# Notebook: a minibinder on a diguanylate cyclase

The target is a diguanylate cyclase from Pseudomonadota, and the sequence shown may be one domain of it.

Target sequence: MLRANALLDGLTGVANRRKFDEDLYADWRHCAREGASLALLLVDVDYFKRFNDQYGHQAGDACLKSIAKALVQALRCPYDKVACYGGEEFACLLPNTDLSGAQSIAQRMVDQVRALAIEHLPSGVDPHVTISVGVAALHAAAADASPTDLLKAADLALYEAKRAGRARIACAPSASIE

Starting binder, the first reference: SEERREAVEELIRRYREARGGIDEAEMRKAVARVMKFLSPEQARQWERYFAYAGFPSVLKLFVLALEQ

All structures and binding outcomes below are computed; none has been measured.

## Helix 2 and helix 3

The first variant carries K29R, M35L and Y49W. It scores far below the reference in predicted binding, so the reference stays. In the reference, binder residues K29 and M35, both on helix 2, have no steady contact with the target. Y49, on helix 3, packs on the target's L156 and P173, and its side chain H-bonds to the backbone of L156 and A157. The variant has no reliable predicted placement, so its contacts can't explain the drop or show which swap matters.

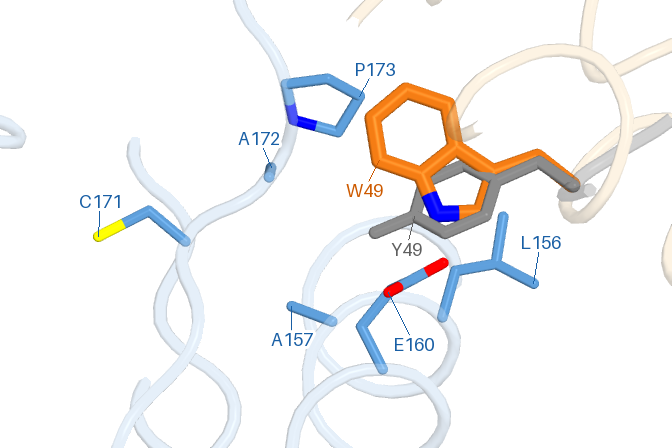
Y49W near target residues L156, A157, E160 and P173, with the old side chain in gray, the new one in orange and the target in blue; the variant is laid onto the earlier design's pose. Here and below, any dashes link polar atoms that lie close in one sampled model; the description keeps to bonds found in a majority of the models.

The next variant combines L38M, W46M and L66T, and is predicted to bind worse. The reference stays. W46, on helix 3, packs on the target's P173 and H-bonds to the backbone of S174; M46 keeps the packing but loses the H-bond. In the loop before helix 3, L38 packs on A175 and I177, while M38 only grazes S174. On helix 4, T66 still packs on A175, as L66 did. One likely factor is that methionine's side chain can't replace tryptophan's H-bond, though the three swaps aren't separated.

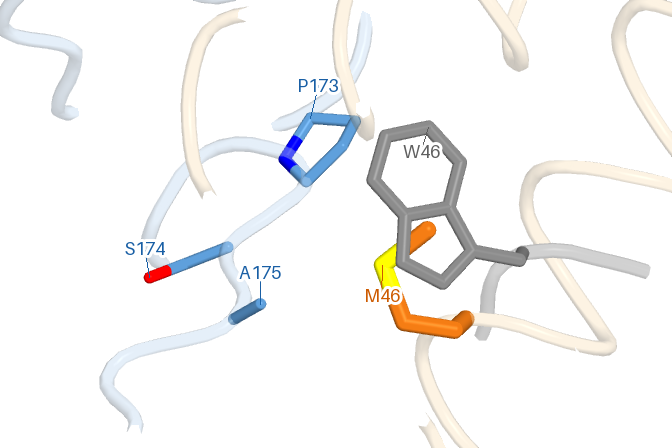
W46M near target residues P173, S174 and A175.

## Helix 4 and helix 1

With S1L, K60N and L61Y together, predicted affinity falls by a large margin, and the reference is kept. S1, in the loop at the start of the chain, has no steady target contact. K60, on helix 4, forms a salt bridge with the target's D149, packs on D144 and D149, and H-bonds to the backbone of D144. Its neighbor L61 packs on D149, K152 and A153. The variant's own pose is too uncertain to read, but asparagine carries no charge, so the salt bridge to D149 can't survive K60N. That may be part of the loss.

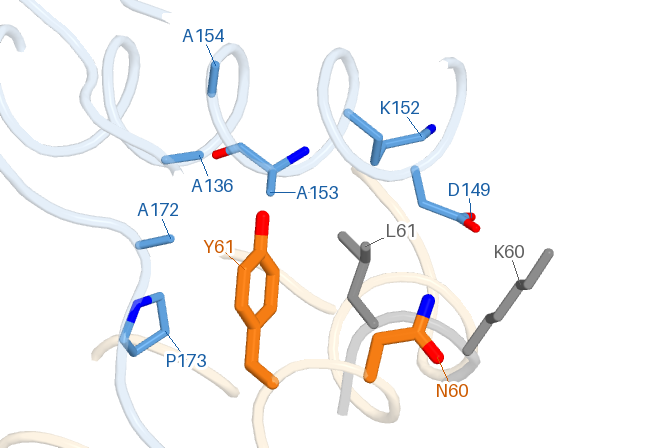
K60N and L61Y near target residues D149, K152 and A153, laid onto the earlier design's pose.

R4K, R5H and A65E come next, and this variant ranks lower than the reference, which stays. On helix 1, R4 packs on the target's I177 and H-bonds to its backbone; K4 keeps only the packing. Neither R5 nor H5 has a steady contact. On helix 4, A65 lightly touches P173 and A175, whereas E65 packs on A175. Placing a charged side chain against a small nonpolar alanine is a plausible cost, but the R4K and R5H swaps came with it.

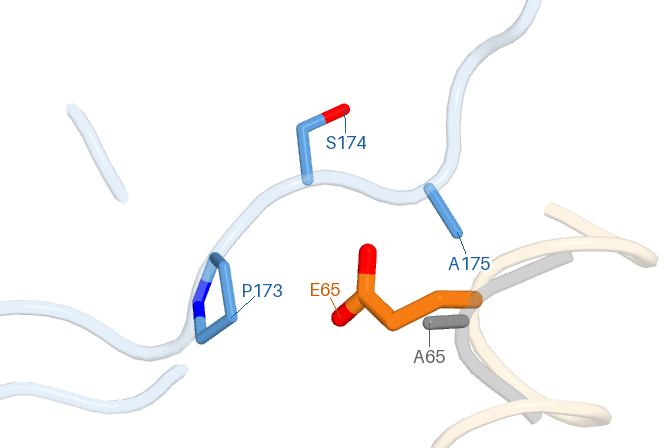
A65E near target residues P173, S174 and A175.

## The middle of helix 3 and the ends of the chain

Y49W now appears alone. The predicted effect is positive, and this variant becomes the reference. Y49 packs on the target's L156 and P173 and H-bonds to the backbone of L156 and A157. W49 gives up those backbone H-bonds, but packs on A153, L156, A157, E160, A172 and P173, and H-bonds to E160. Tryptophan's larger aromatic surface probably suits this mostly nonpolar patch. The same swap was in the first variant, so its failure there can't be put down to Y49W alone.

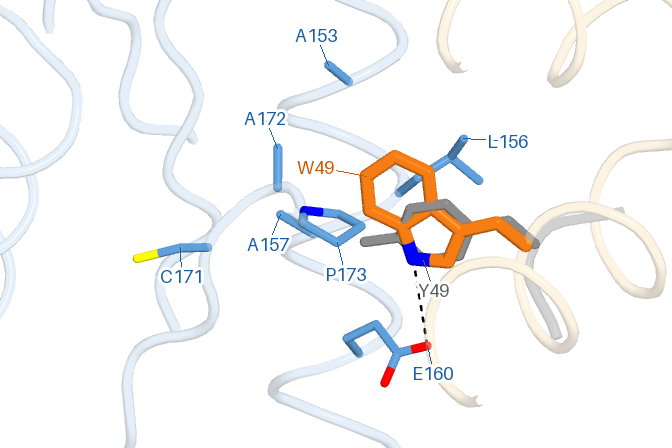
Y49W near target residues A153, L156, A157, E160, A172 and P173.

R4K, K60R and L66N are tried together on the new reference, and the variant scores below it. The reference, with W49, stays. R4 packs on the target's E178 in this pose, and K4 packs on I177 instead. R60 keeps the H-bond to the backbone of D144 and forms salt bridges with D144 and D149, so the acidic pair is still answered. N66 merely brushes S174 and A175, where L66 packed on A175. Polar asparagine is probably a poorer match for that alanine, and packing by L38, Q45 and W46 is lost as well.

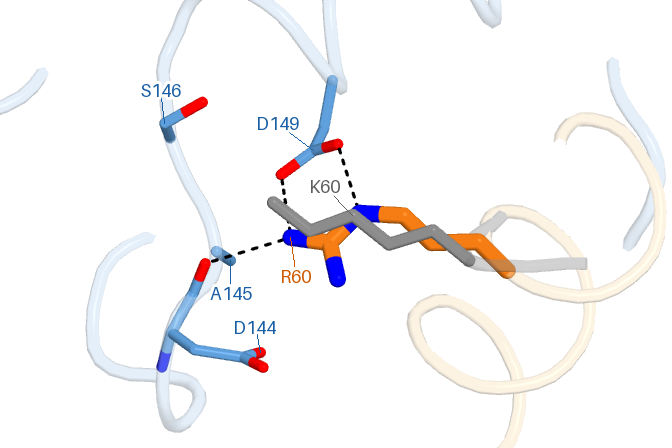
K60R near target residues D144, A145, S146 and D149.

Q42D, Q45R and L66Y make up the next variant. It is predicted to bind worse, and the reference doesn't change. The swapped positions themselves look busier. On helix 3, D42 packs on the target's S174 and H-bonds to its backbone, where Q42 only grazed S174 and I177. R45 still packs on P173 and adds an H-bond to the backbone of C171. Y66 packs on A175 and I177 and H-bonds to the backbone of S174. Meanwhile L38 loses its packing on A175, W46 its H-bond to S174's backbone, and W49 its packing on A153. The bulkier side chains may disturb these neighbors, but the contacts don't settle it.

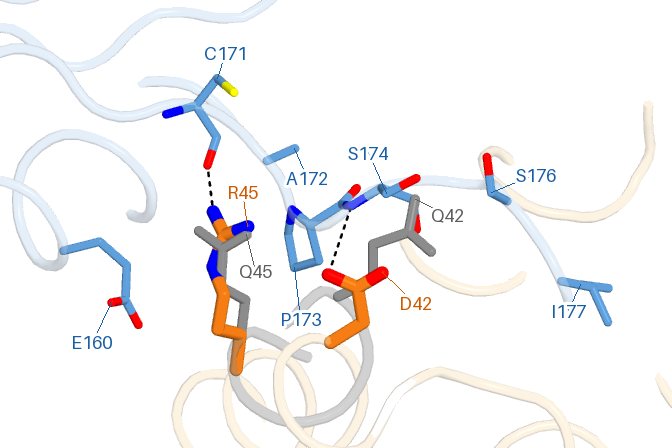
Q42D and Q45R near target residues E160, C171, P173, S174 and I177.

R4K by itself leaves predicted affinity about level, so it isn't carried forward. R4 packs on the target's E178, and K4 on I177. Q45 also picks up packing on E160. Both side chains are long and positively charged, which may be why the exchange matters so little.

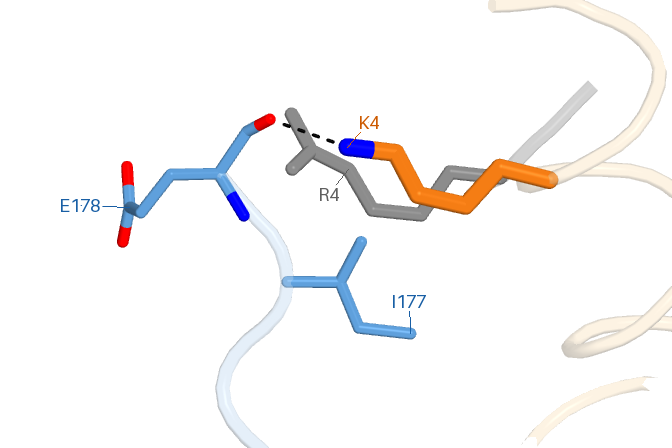
R4K near target residues I177 and E178.

## The far end of helix 3, and its aromatic residues

Y52H, S57N and V58E are swapped together, and predicted affinity falls far below the reference, which stays. Y52, near the end of helix 3, packs on the target's L156 and Y159; H52 keeps only Y159. At the start of helix 4, N57 packs on K152 and E58 on L156, both firmer contacts than S57 and V58 made. Elsewhere W49 loses its packing on E160 and its H-bond to it. Histidine is smaller than tyrosine and probably covers less of this surface, though that alone may not account for so large a drop.

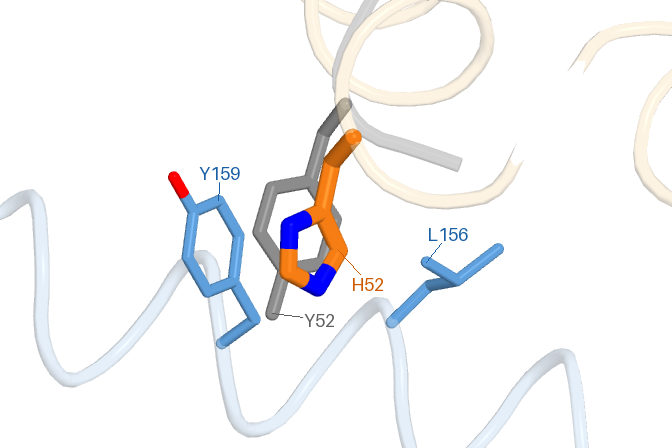
Y52H near target residues L156 and Y159.

A variant with R4N, W46Q and Y52L ranks far lower than the reference, which remains in place. Here R4 packs on the target's E178, W46 packs on P173 and H-bonds to the backbone of S174, and Y52 packs on L156 and Y159. No dependable pose is predicted for the variant, so the new contacts are unknown. Two aromatic side chains disappear from helix 3 at once, which plausibly strips away much of its packing surface.

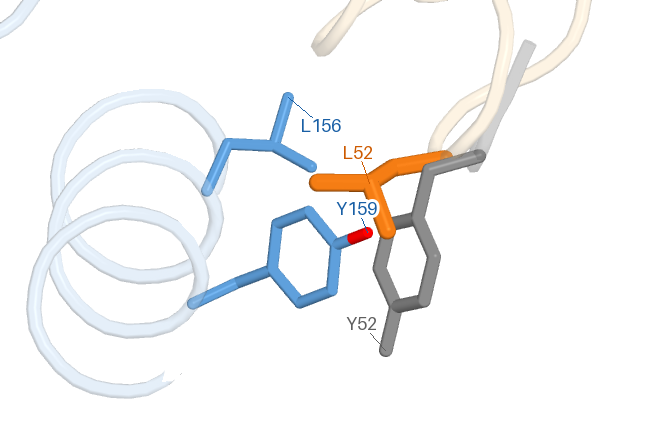
Y52L near target residues L156 and Y159, laid onto the earlier design's pose.

F37R, W49S and L61T come as a set. The predicted effect is strongly negative, and the reference holds. F37, on helix 2, only grazes the target's I177. W49 packs broadly from A153 to P173 and H-bonds to E160, while L61 packs on D149, K152 and A153. Again the variant has no trustworthy pose. Serine is far too small to fill tryptophan's place, a likely contributor, but the shares of the three swaps are unknown.

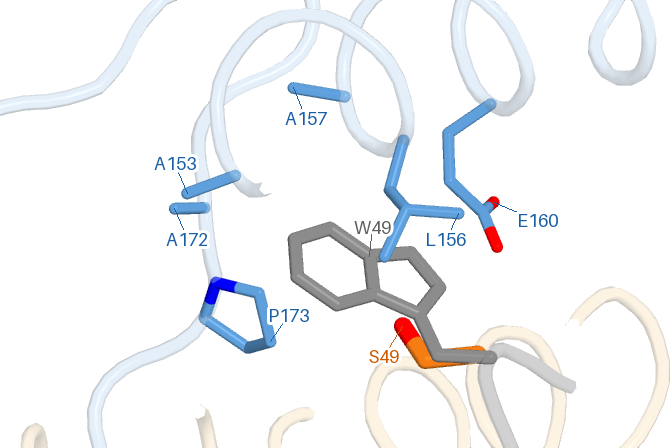
W49S near target residues A153, L156, A157, E160, A172 and P173, laid onto the earlier design's pose.

## The loop before helix 3 and the chain's last residue

L38I, S39R and A65G together score about level with the reference, which is retained. I38 packs on the target's A175 just as L38 does. R39 lightly touches S176, where S39 had no steady contact, and G65 still brushes A175. Leucine and isoleucine are similar in size and both nonpolar, which fits the small change seen here.

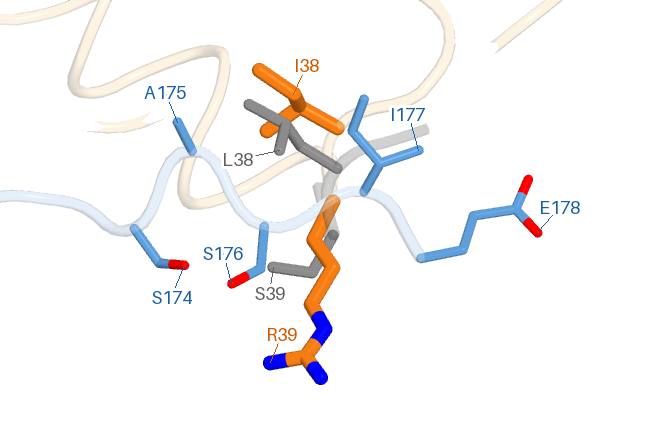
L38I and S39R near target residues A175, S176 and I177.

Q68R is a single swap at the binder's last residue, and it is predicted to bind worse than the reference, which stays. Q68 packs on the target's L138 and H139 and H-bonds to the backbone of H139. R68 H-bonds to the backbone of A137 instead, and the packing is gone. Losing that packing is the likeliest cost.

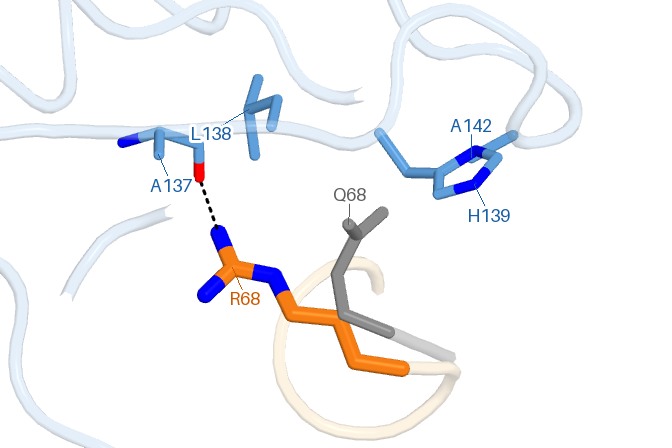
Q68R near target residues A137, L138 and H139.

## Helix 3 beside helix 4

Q42K, K60R and L64G are combined, and the variant falls far below the reference in predicted binding. Nothing is carried forward. K42 packs on the target's S174 and H-bonds to the backbone of S176. R60 keeps the salt bridge with D149 and the H-bond to D144's backbone. L64, on helix 4, packs on A145 and D149, and G64 has no steady contact at all. Glycine has no side chain to pack with, so this is a probable weak point, alongside W49's lost packing on A153.

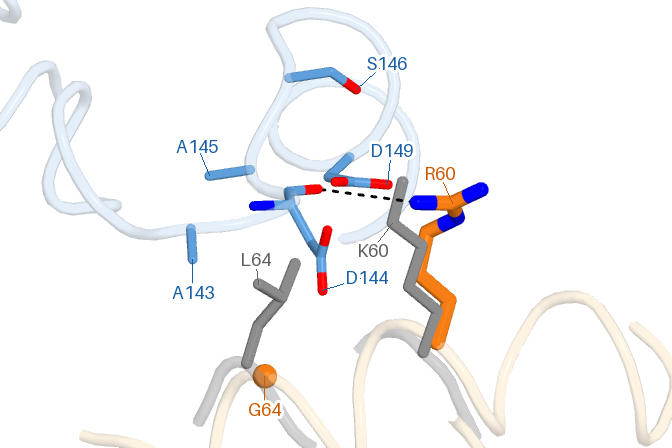
K60R and L64G near target residues D144, A145 and D149.

The set S39P, Y52R and L64A also ranks lower, and the reference is unchanged. P39, like S39, has no steady contact. R52 still packs on the target's L156 and Y159, as Y52 did. A64, however, loses L64's packing on A145 and D149. Alanine is probably too short to reach them. An H-bond gained from Y15 to D144 doesn't offset the overall decline.

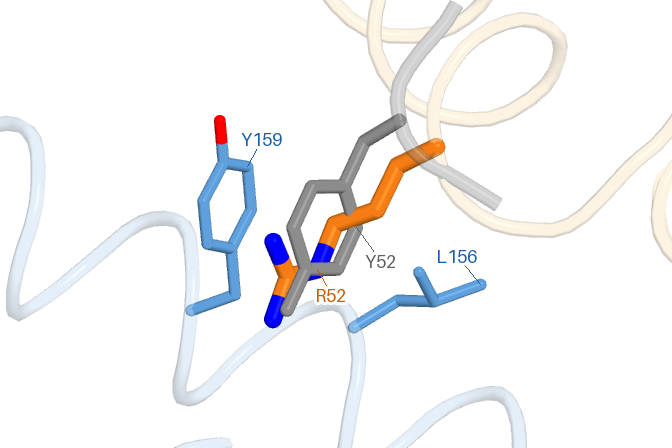
Y52R near target residues L156 and Y159.

## Helices 1, 2 and 3 together

V8K, Q42E and Q45A are introduced in one variant, which is predicted to bind better and becomes the new reference. On helix 1, K8 packs on the target's I177, where V8 had no steady contact. E42 H-bonds to S174 and S176, including the backbone of S176, and packs on S174; Q42 had only grazed this loop. A45 keeps Q45's packing on P173. Glutamate's H-bonds to the two serines may well help, but the gain belongs to the three swaps jointly. Y52 now H-bonds to E160, while W49 loses its contacts there.

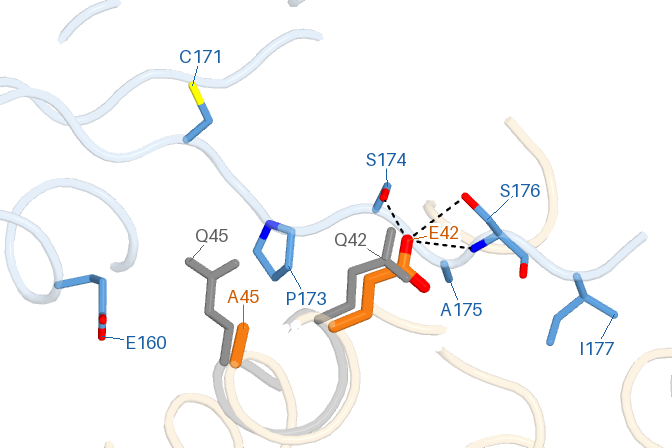
Q42E and Q45A near target residues P173, S174, S176 and I177.

R4K, F37A and Y52R follow, and again predicted affinity rises; this variant takes over as the reference. K4 grazes the target's I177 as R4 did, and A37 touches S176 and I177 as lightly as F37. Y52 packs on Y159 and R163 and H-bonds to E160 and R163. R52 trades these for packing on L156 and Y159. Moving a side chain's contacts off the positively charged R163 may suit arginine, but the contacts don't clearly explain the gain, and no single swap earns it.

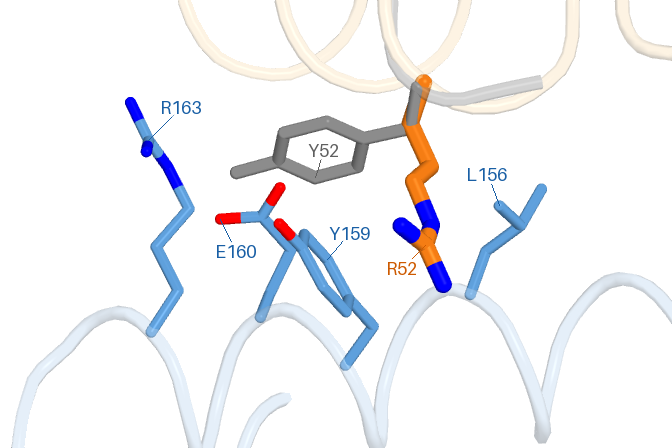
Y52R near target residues L156, Y159, E160 and R163.

## Helix 1 and the loop before helix 3

R5V, Y15N and L38P are made together, and the result ranks far below the reference, which stays. On helix 1, R5 packs on the target's E178 and Y15 brushes D144. L38 packs on A175 and I177. The variant's placement is unreliable, so its new contacts can't be read. Valine has no charge to offer acidic E178, one possible loss among the three.

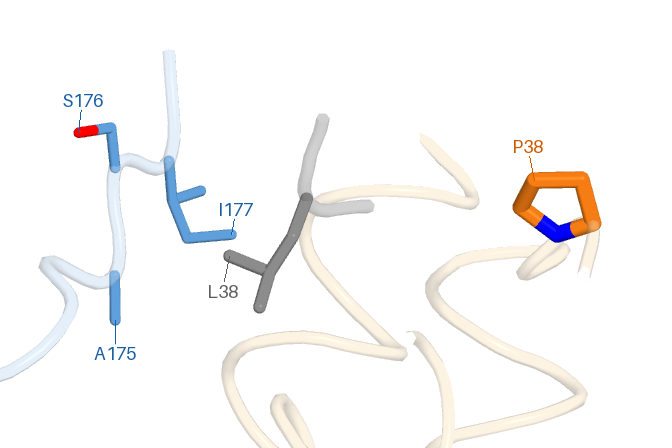
L38P near target residues A175, S176 and I177, laid onto the earlier design's pose.

## The complete interface

The best design overall is the one with R4K, V8K, F37A, Q42E, Q45A, Y49W and Y52R. It is predicted to bind far better than the starting binder.

Final binder sequence: SEEKREAKEELIRRYREARGGIDEAEMRKAVARVMKALSPEEARAWERWFARAGFPSVLKLFVLALEQ

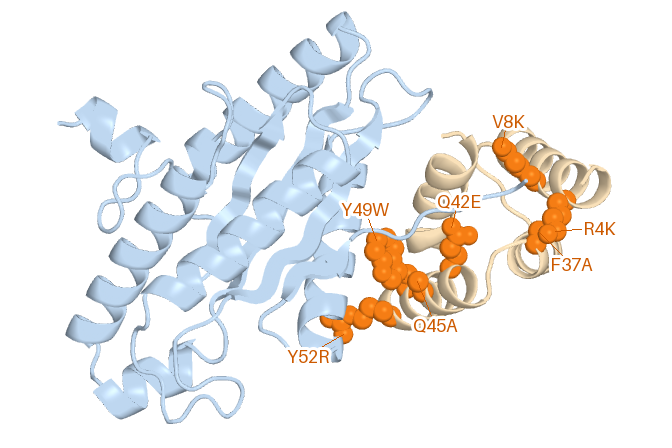
The whole final complex, with the target in pale blue, the binder in pale orange, and the side chains that differ from the start as orange spheres.

## What this target wants from a binder

The predictions favor a broad aromatic side chain in the middle of helix 3. W49 spans the target's A153, L156, A157, E160, A172 and P173, and Y49W is the one gain here that a single swap isolates. W46 adds packing on P173 and an H-bond to the backbone of S174. Both replacements tried there, M and Q, sit in losing groups, so keeping tryptophan is the safer choice.

Along the target's 174–177 loop, the predictions favor glutamate at position 42, H-bonding to S174 and S176, and a nonpolar residue at 38. Isoleucine at 38 appears tolerable; methionine and proline came with losses. Alanine suffices at 45 in the final design. Position 4 accepts either lysine or arginine.

On helix 4, a positive charge at 60 faces the acidic D144 and D149. Lysine is the choice carried through; arginine keeps the salt bridge but was only tried in losing groups. Leucines at 61, 64 and 66 pack beside it, and every swap there came with a loss, though never alone. Shrinking L64 removes its contact outright. At the chain's end, Q68 is favored over arginine.

Position 52 takes arginine in the final design, yet Y52R also appeared in a losing group, so its value depends on company or remains unproven. The main things to avoid are small replacements for the large packing residues and uncharged ones facing D144 and D149. More contacts at a swapped position are no guarantee of a better prediction if neighboring residues lose theirs.